# Nanobody replacements against a NIPSNAP domain protein

The target is a NIPSNAP domain-containing protein from Actinomycetes.

Target sequence: MAEYMLAQLRLRYGFATLERYNATMPLVRDLFESQGIRLRHGVVTRVGPLFEAWNLWEIEDQGHVARAFAALASSPSPEFETVAQALDEIVVSEDVRYLESLPFSPV

Starting nanobody, numbered sequentially along the chain: QVQLVESGGALVQPGGSLRLSCAASGRTDDILGSRWYRQAPGKEREWVAIIDLPRDRILYEDSVKGRFTISRDDARNTVYLQMNSLKPEDTAVYYCAATLETGFRIKLYWGQGTQVTVSS

In silico complex, binder last:
Amino acid sequence: MAEYMLAQLRLRYGFATLERYNATMPLVRDLFESQGIRLRHGVVTRVGPLFEAWNLWEIEDQGHVARAFAALASSPSPEFETVAQALDEIVVSEDVRYLESLPFSPV
Amino acid sequence: QVQLVESGGALVQPGGSLRLSCAASGRTDDILGSRWYRQAPGKEREWVAIIDLPRDRILYEDSVKGRFTISRDDARNTVYLQMNSLKPEDTAVYYCAATLETGFRIKLYWGQGTQVTVSS
């Protein structure tokens, strides 16, 4: 049974923010993938609350994200600083859920 | 929130020593690690030393290795940077930073900086 972390992000209003988000998230994906956390889907609302983005991450267990953060927190990588700064400037709030797949799920 | 206040910056002669302090207040129990950075005039801010609190891992940038020592005092919520054998090229504003987990991401909190000048 697969386990996931769903991040629901509210971004600052504006298309410039979405452009910066689209430039930043590949770096986030690469950092998490270096820790074995794989991005399955990244979406943004087309109808509904504007400038809300969802990212579904596949994880090994609920502790996986905490271990990844601990490893990344001690990284001297310039990409870590770039990502941390960019997200702080564009993300207004976030909600995180830990999920498991149901038997009928195609993947 | 975490607030960070640096102190200890001064003017010193080449070869001298200084100890910088970074006192943390607020949600200090959530700190994953602390870092020292520096920014010389006209240059980008660069990392100097990192301490990973959960795993007691310490890293130094190559140009300061052997001369600078990062340490912490948990009782005082303070991180130190002991700087020995100072050189003119160490002249910079030194900033401490703390890393905290905020659900989806890690956030960096910064102090205001303290000036270190190494000059004859």
């Amino acid at each position: 049974m697969a386990e996931y972390m769903l991040a629901q992000l509210r971004l600052r209003y504006g298309f410039a923010t979405l452009e910066r988000y689209n430039a930043t998230m590949p770096l986030v994906r690469d950092l998490f993938e270096s820790q074995g956390i794989r991005l399955r889907h990244g979406v943004v609302t087309r109808v509904g609350p504007l400038f809300e983005a969802w990212n579904l991450w596949e994880i090994e267990d609920q502790g996986h994200v905490a271990r990844a953060f601990a490893a990344l927190a001690s990284s001297p990588s310039p990409e870590f600083e770039t990502v941390a700064q960019a997200l702080d400037e564009i993300v207004v709030s976030e909600d995180v859920r830990y999920l498991e797949s149901l038997p009928f799920s195609p993947v | 929130q975490v607030q960070l206040v640096e102190s200890g910056g001064a003017l010193v002669q080449p070869g001298g020593s200084l100890r910088l302090s970074c006192a943390a207040s607020g949600r200090t129990d959530d700190i994953l690690g602390s870092r020292w950075y520096r920014q010389a005039p006209g240059k980008e801010r660069e990392w100097v030393a990192i301490i990973d609190l959960p795993r007691d891992r310490i890293l130094y940038e190559d140009s300061v290795k052997g001369r600078f020592t990062i340490s912490r005092d948990d009782a005082r919520n303070t991180v130190y940077l002991q700087m020995n054998s100072l050189k003119p090229e160490d002249t910079a504003v030194y900033y401490c930073a703390a890393t905290l987990e905020t659900g989806f991401r890690i956030k960096l909190y910064w102090g205001q900086g303290t000036q270190v000048t190494v000059s004859s």

All structures and outcomes here come from computational predictions of the binding interface, not from measurements.

## Trial 1

What does proline in place of Gly103, in the binder's CDR3, do to the starting design?

The calculation disfavors it, so the starting design remains the current lead. Gly103 only grazes target Phe69, Glu94 and Val96, yet with proline the binder has no reliable predicted position. Proline restricts the backbone, which may not suit the loop in this particular sequence.

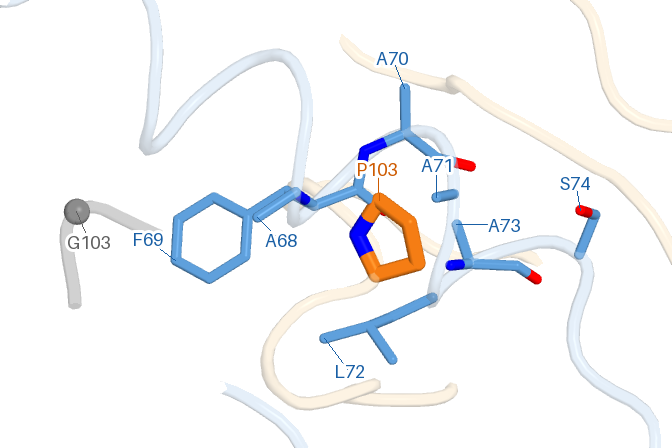
Proline in place of Gly103, overlaid on the earlier pose, with the old residue gray, the new one orange and target Ala68 through Ser74 blue. In every panel, a dashed line is a polar contact in that particular model; only those that persist from model to model count as bonds in the text.

## Trial 2

How does the binder fare with phenylalanine in place of Ser34 in CDR1 and isoleucine in place of Pro54 in CDR2?

The pair is predicted to be advantageous and is carried forward. Position 34 makes no steady target contact before or after. Ile54, unlike the proline, rests against target Ala70, a plausible hydrophobic match. Binder Arg55 also reaches target Ala71, while binder Leu59 leaves target Pro76. Neither replacement can be credited alone.

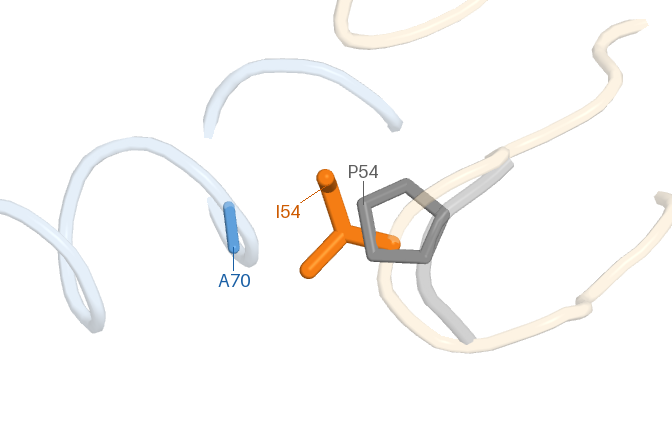
Isoleucine in place of Pro54, with target Ala70.

## Trial 3

What follows from leucine in place of Asp52 in CDR2, together with methionine in place of Ile106 in CDR3?

The calculation strongly disfavors the combination. In the current lead, Asp52 lies against target Ser74, and Ile106 sits among target Phe69, Leu72, Ala73 and Phe80. The variant cannot be placed with confidence. Leucine removes a polar partner for the serine, and flexible methionine may fit the hydrophobic patch less snugly, so either could be responsible.

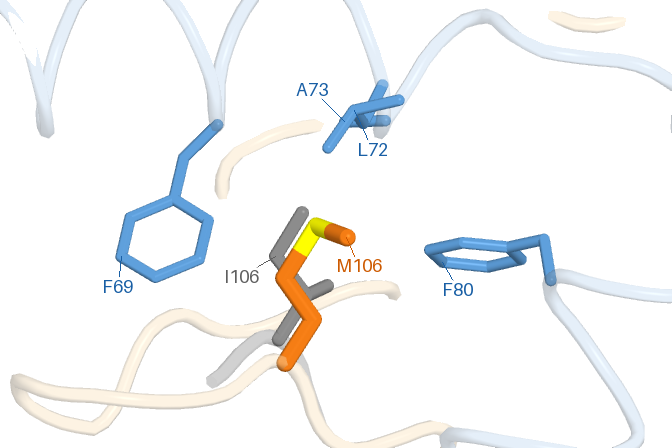
Methionine in place of Ile106, with target Phe69, Leu72, Ala73 and Phe80.

## Trial 4

What is the effect of tyrosine in place of Arg35 in CDR1, with lysine in place of Thr102 in CDR3?

It is predicted to be very damaging. Arg35 hydrogen-bonds to the target backbone at Ala73 and Ser75 and leans on target Phe80, while Thr102 hydrogen-bonds to target Glu94. No dependable complex emerges for the variant. Tyrosine probably cannot reproduce arginine's several hydrogen-bond donors, though the lysine may also contribute.

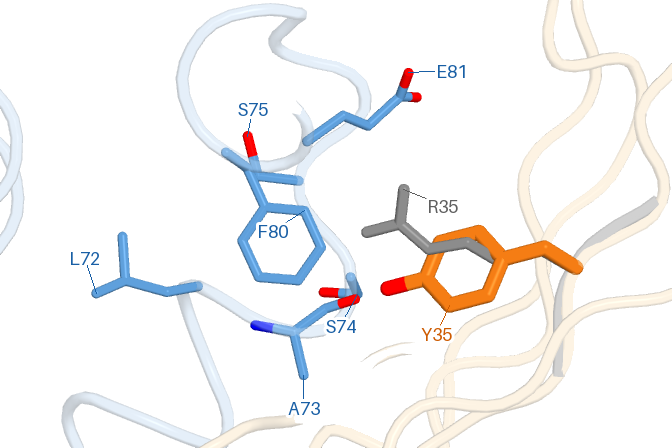
Tyrosine in place of Arg35, overlaid on the earlier pose, with target Leu72 through Ser75, Phe80 and Glu81.

## Trial 5

How does the current lead respond to proline in place of Gly103 in CDR3?

The replacement is strongly favored by the calculation and is kept. Glycine only brushes target Phe69 and Val96, whereas the proline ring settles against Val96, and binder Arg105 gains packing against target Glu94.

The same replacement is disfavored in trial 1, before Phe34 and Ile54 are present. One inference is that a stiffer loop helps only when the rest of the binder is suitably seated.

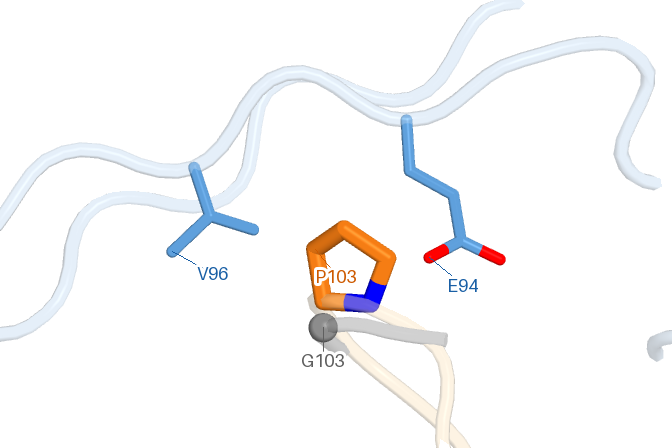
Proline in place of Gly103, with target Glu94 and Val96.

## Trial 6

What happens with leucine in place of Ile106 in CDR3?

The calculation disfavors it. Leucine meets the same target residues: Phe69, Leu72, Ala73 and Phe80. Nearby, however, binder Thr99 loses target Phe80, binder Phe104 loses its packing against target Glu94, and binder Arg105 loses its salt bridge to target Asp88. Moving the side chain's branch point seems to shift the surrounding loop.

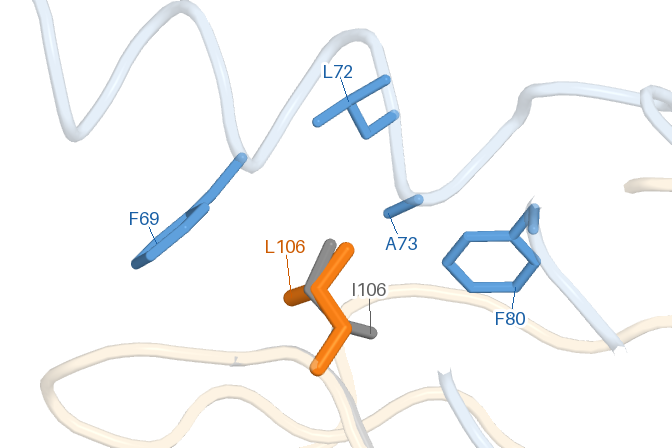
Leucine in place of Ile106, with target Phe69, Leu72, Ala73 and Phe80.

## Trial 7

What about lysine in place of Pro103 along with leucine in place of Ile106, both in CDR3?

This pair is predicted to be highly damaging. Leu106 keeps the isoleucine's partners, but Lys103 only skims target Glu94 and Val96. Binder Phe104 gains target Val96 while losing target Phe32 and Trp57, and binder Thr99 loses target Phe80. The setback exceeds that of leucine alone, suggesting that exchanging proline for lysine has its own cost.

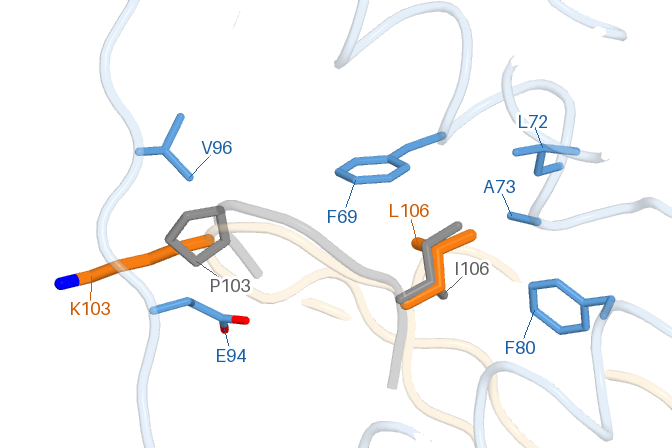
Lysine in place of Pro103 and leucine in place of Ile106, with target Phe69, Leu72, Ala73, Phe80, Glu94 and Val96.

## Trial 8

How do leucine in place of Ile50 in CDR2 and arginine in place of Phe104 in CDR3 fare?

They are heavily disfavored. Ile50 touches target Ser74 and Pro76. Phe104 occupies a largely hydrophobic pocket of target Met5, Ala7, Leu9, Phe32 and Trp57, and meets target Glu94 through packing and a backbone hydrogen bond. The variant's placement is uncertain. Burying a charge in that pocket is a likely cause, but this trial does not isolate it.

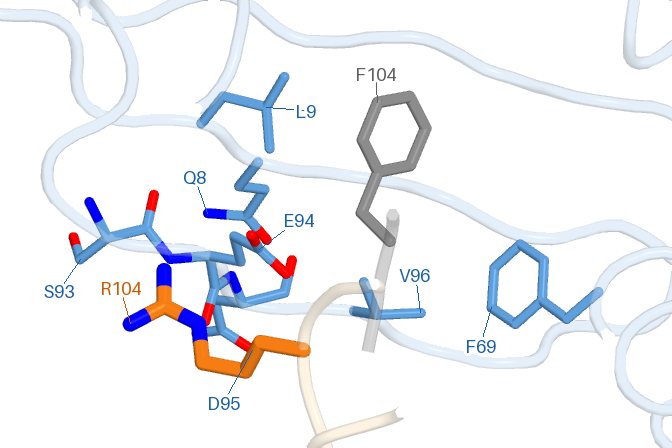
Arginine in place of Phe104, overlaid on the earlier pose, with target residues including Leu9, Phe69, Glu94 and Val96.

## Trial 9

What does phenylalanine in place of Leu32 in CDR1 do?

It is predicted to be severely damaging. Leu32 rests against target Ala73 on a helix, and with phenylalanine no trustworthy arrangement is found. The rigid ring may need more room than this spot offers.

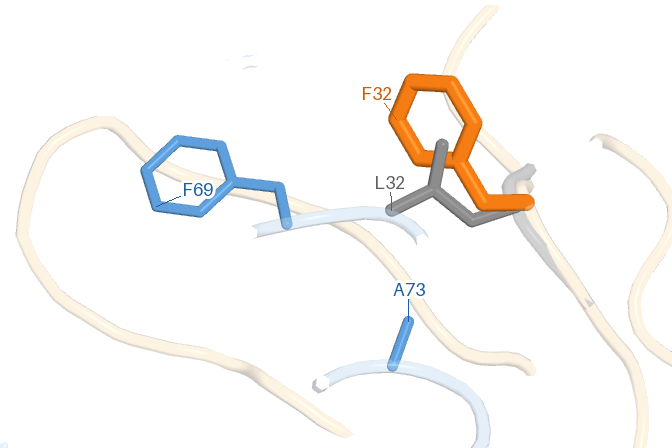
Phenylalanine in place of Leu32, overlaid on the earlier pose, with target Phe69 and Ala73.

## Trial 10

How does tryptophan in place of Leu32 compare with the current lead?

The calculation strongly disfavors it. Giving up the leucine beside target Ala73 again leaves the binder without a reliable position. Both aromatic results are consistent with a tight space better suited to a modest aliphatic side chain.

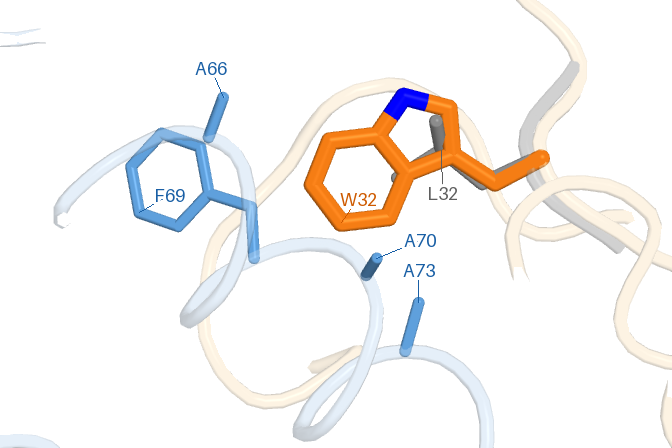
Tryptophan in place of Leu32, overlaid on the earlier pose, with target Ala66, Phe69, Ala70 and Ala73.

## Trial 11

What results from arginine in place of Glu101 and arginine in place of Thr102, both in CDR3?

The pair is favored and joins the current lead. Arg101 lies against target Phe69, as the glutamate does, while Arg102 trades threonine's hydrogen bond to target Glu94 for a glancing contact. Binder Pro103 gains packing against Glu94, binder Arg105 gains a backbone hydrogen bond to it, and binder Phe104 reaches target Val28.

A more positive loop may suit the acidic target residues Asp88 and Glu94, although neither new arginine forms a salt bridge and their separate contributions are unknown.

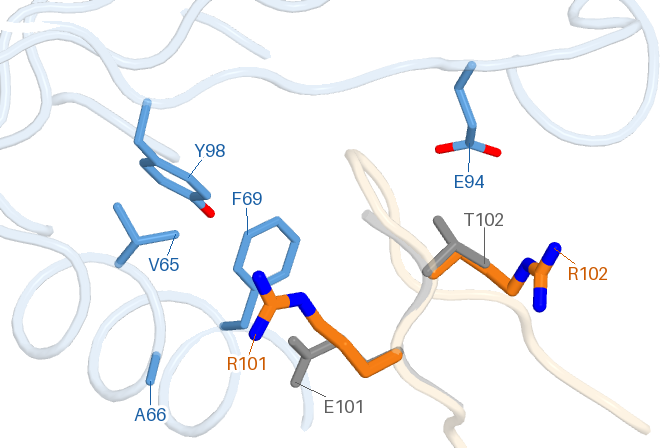
Arginines in place of Glu101 and Thr102, with target Val65, Ala66, Phe69, Glu94 and Tyr98.

## Trial 12

What is predicted for lysine in place of Arg101 with serine in place of Pro103, both in CDR3?

The calculation disfavors them by a wide margin. Lys101 keeps the charge but loses steady contact with target Phe69. Ser103 hardly reaches Phe69 and lacks proline's packing against target Glu94 and Val96. Binder Phe104 also loses target Leu9 and Val28, and binder Arg55 loses target Ala70. A looser loop would fit both this result and trial 7, though the lysine may share the blame.

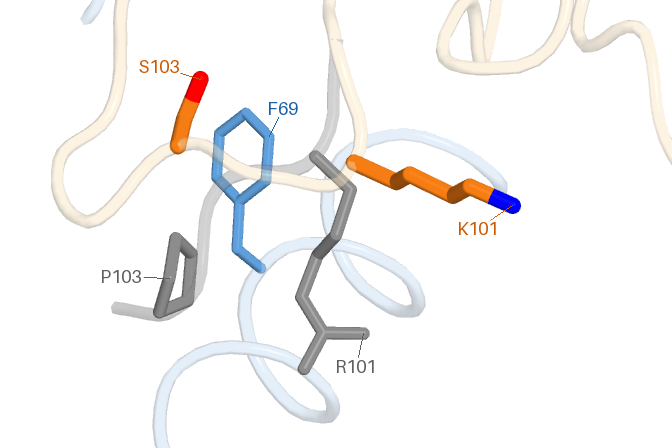
Lysine in place of Arg101 and serine in place of Pro103, with target Phe69 and the old binder overlaid on the new pose.

## Trial 13

How does the binder respond to phenylalanine in place of Ile54 and methionine in place of Arg55, both in CDR2?

The change is predicted to be very damaging. Both existing residues touch target Ala70, and Arg55 also meets target Ala71 and hydrogen-bonds to target Ser74. The variant has no well-defined placement. Methionine lacks arginine's side-chain donors and phenylalanine may crowd the helix, but these possibilities cannot be separated here.

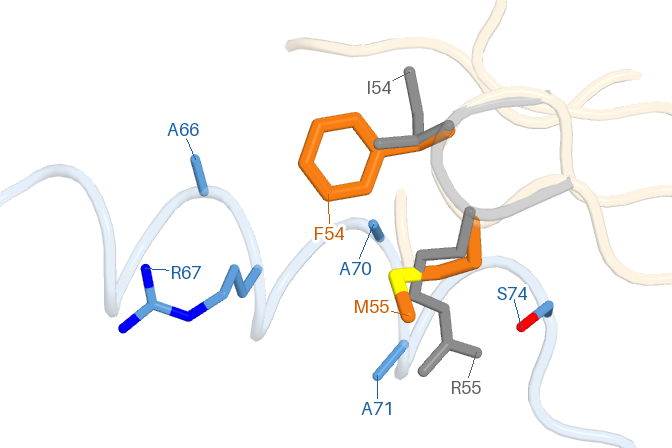
Phenylalanine in place of Ile54 and methionine in place of Arg55, overlaid on the earlier pose, with target Ala66, Arg67, Ala70, Ala71 and Ser74.

## Trial 14

What happens with phenylalanine in place of Arg35 in CDR1 and tyrosine in place of Phe104 in CDR3?

The pair is strongly disfavored, and the modelled complex becomes unreliable. Phenylalanine cannot supply arginine's hydrogen bonds to the target backbone at Ala73 and Ser75. Tyrosine would bring a hydroxyl into the pocket lined by target Met5, Leu9, Val28, Phe32 and Trp57, perhaps without a partner. Either could explain the outcome.

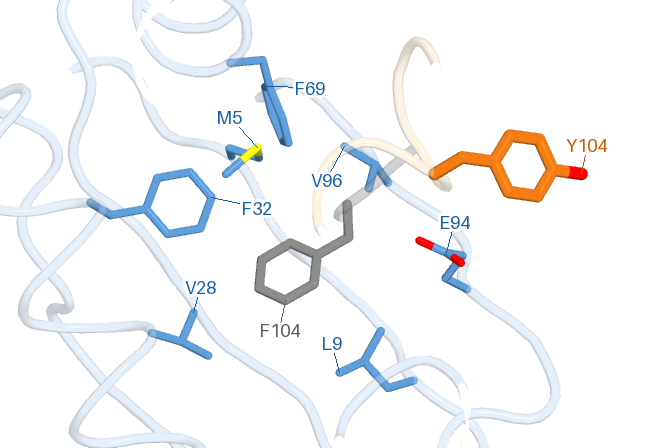
Tyrosine in place of Phe104, overlaid on the earlier pose, with target residues including Met5, Leu9, Val28 and Phe32.

## Trial 15

What is the effect of glutamate in place of Leu108 in CDR3?

It is predicted to be highly damaging. Leu108 covers target Phe80, Glu81 and Ala84, and the variant finds no convincing position. Glutamate probably sacrifices hydrophobic packing while bringing a like charge close to Glu81.

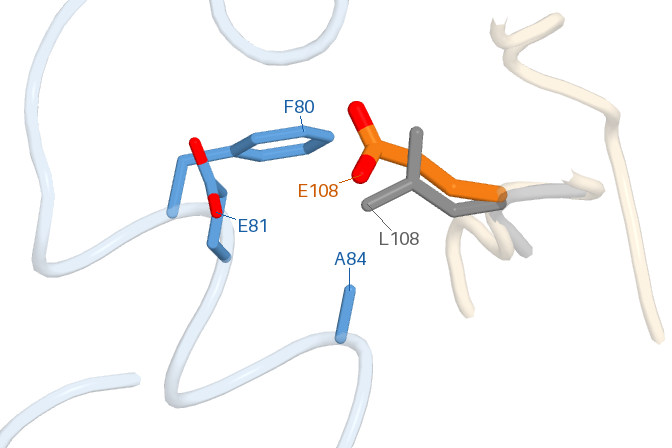
Glutamate in place of Leu108, overlaid on the earlier pose, with target Phe80, Glu81 and Ala84.

## Trial 16

How does asparagine in place of Asp52 in CDR2 fare?

The calculation heavily disfavors it. In the current lead, Asp52 touches and hydrogen-bonds to target Ser74; with asparagine, the binder's position is uncertain. Asparagine is similar in size and can also hydrogen-bond, so the contacts do not fully explain this. The carboxylate itself may matter, which would also fit trial 3.

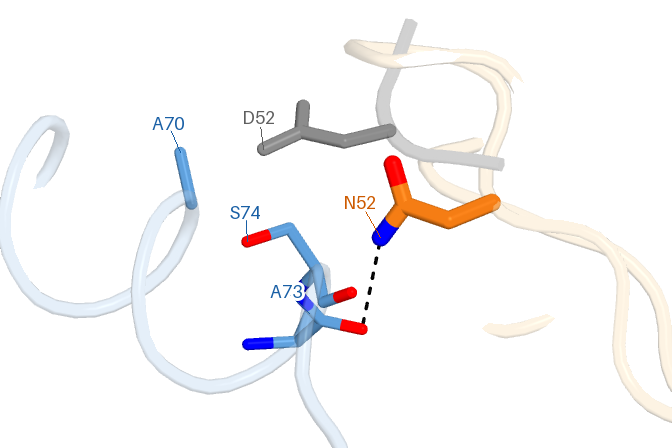
Asparagine in place of Asp52, with target Ala70, Ala73 and Ser74.

## Trial 17

What follows from methionine in place of Phe104 and alanine in place of Leu108, both in CDR3?

Together they are predicted to be severely damaging, and no dependable complex is obtained. Methionine removes the flat ring from the pocket around target Phe32 and Trp57, while alanine offers less surface to target Phe80, Glu81 and Ala84. Both are nonpolar, suggesting that size and shape matter at one or both positions.

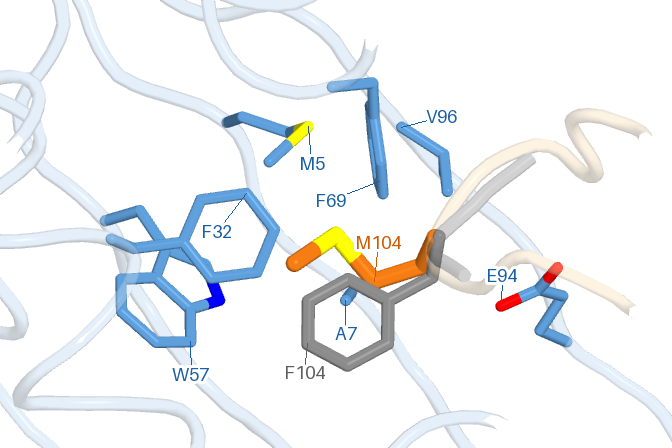
Methionine in place of Phe104, with target residues including Met5, Ala7, Phe32 and Trp57.

## The best design and what this target wants

The best design is the one from trial 11, strongly favored by the calculation over the start. It carries phenylalanine in place of Ser34, isoleucine in place of Pro54, arginines in place of Glu101 and Thr102, and proline in place of Gly103.

Final sequence: QVQLVESGGALVQPGGSLRLSCAASGRTDDILGFRWYRQAPGKEREWVAIIDLIRDRILYEDSVKGRFTISRDDARNTVYLQMNSLKPEDTAVYYCAATLRRPFRIKLYWGQGTQVTVSS

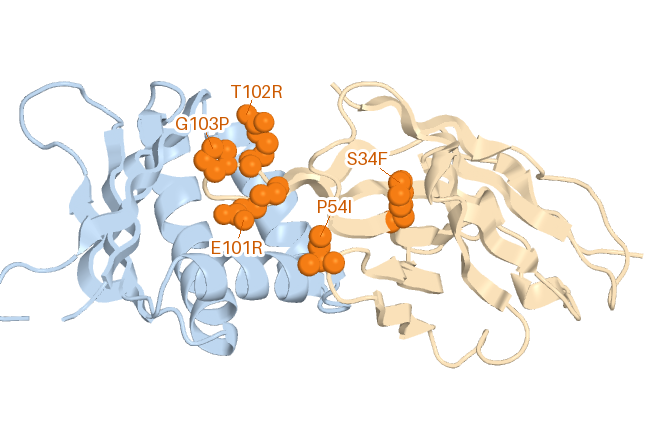
The whole final complex, with the target pale blue, the binder pale orange and side chains that differ from the start as orange spheres.

The predictions favor a CDR3 with closely fitted hydrophobic side chains: phenylalanine at 104 in the pocket around target Phe32 and Trp57, isoleucine at 106 between target Phe69 and Phe80, and leucine at 108 beside target Phe80 and Ala84. Proline at 103 is favored once the binder has Phe34 and Ile54. Binder Arg105 and Lys107 supply salt bridges to the target's Asp88 and Glu94 patch, and arginines at 101 and 102 are favored as a pair.

Along target Ala70 to Pro76, the favored binder combines aliphatic packing from Leu32, Ile50, Ile54 and Leu59 with hydrogen bonds from Arg35, Asp52 and Arg55. Framework Tyr37 and Trp47 meet target Glu81 and Pro76, respectively, but are never varied.

The predictions argue against phenylalanine or tryptophan at binder position 32, asparagine at 52, leucine at 106 and glutamate at 108. They also favor keeping Arg35 and Phe104, although that evidence comes only from paired replacements.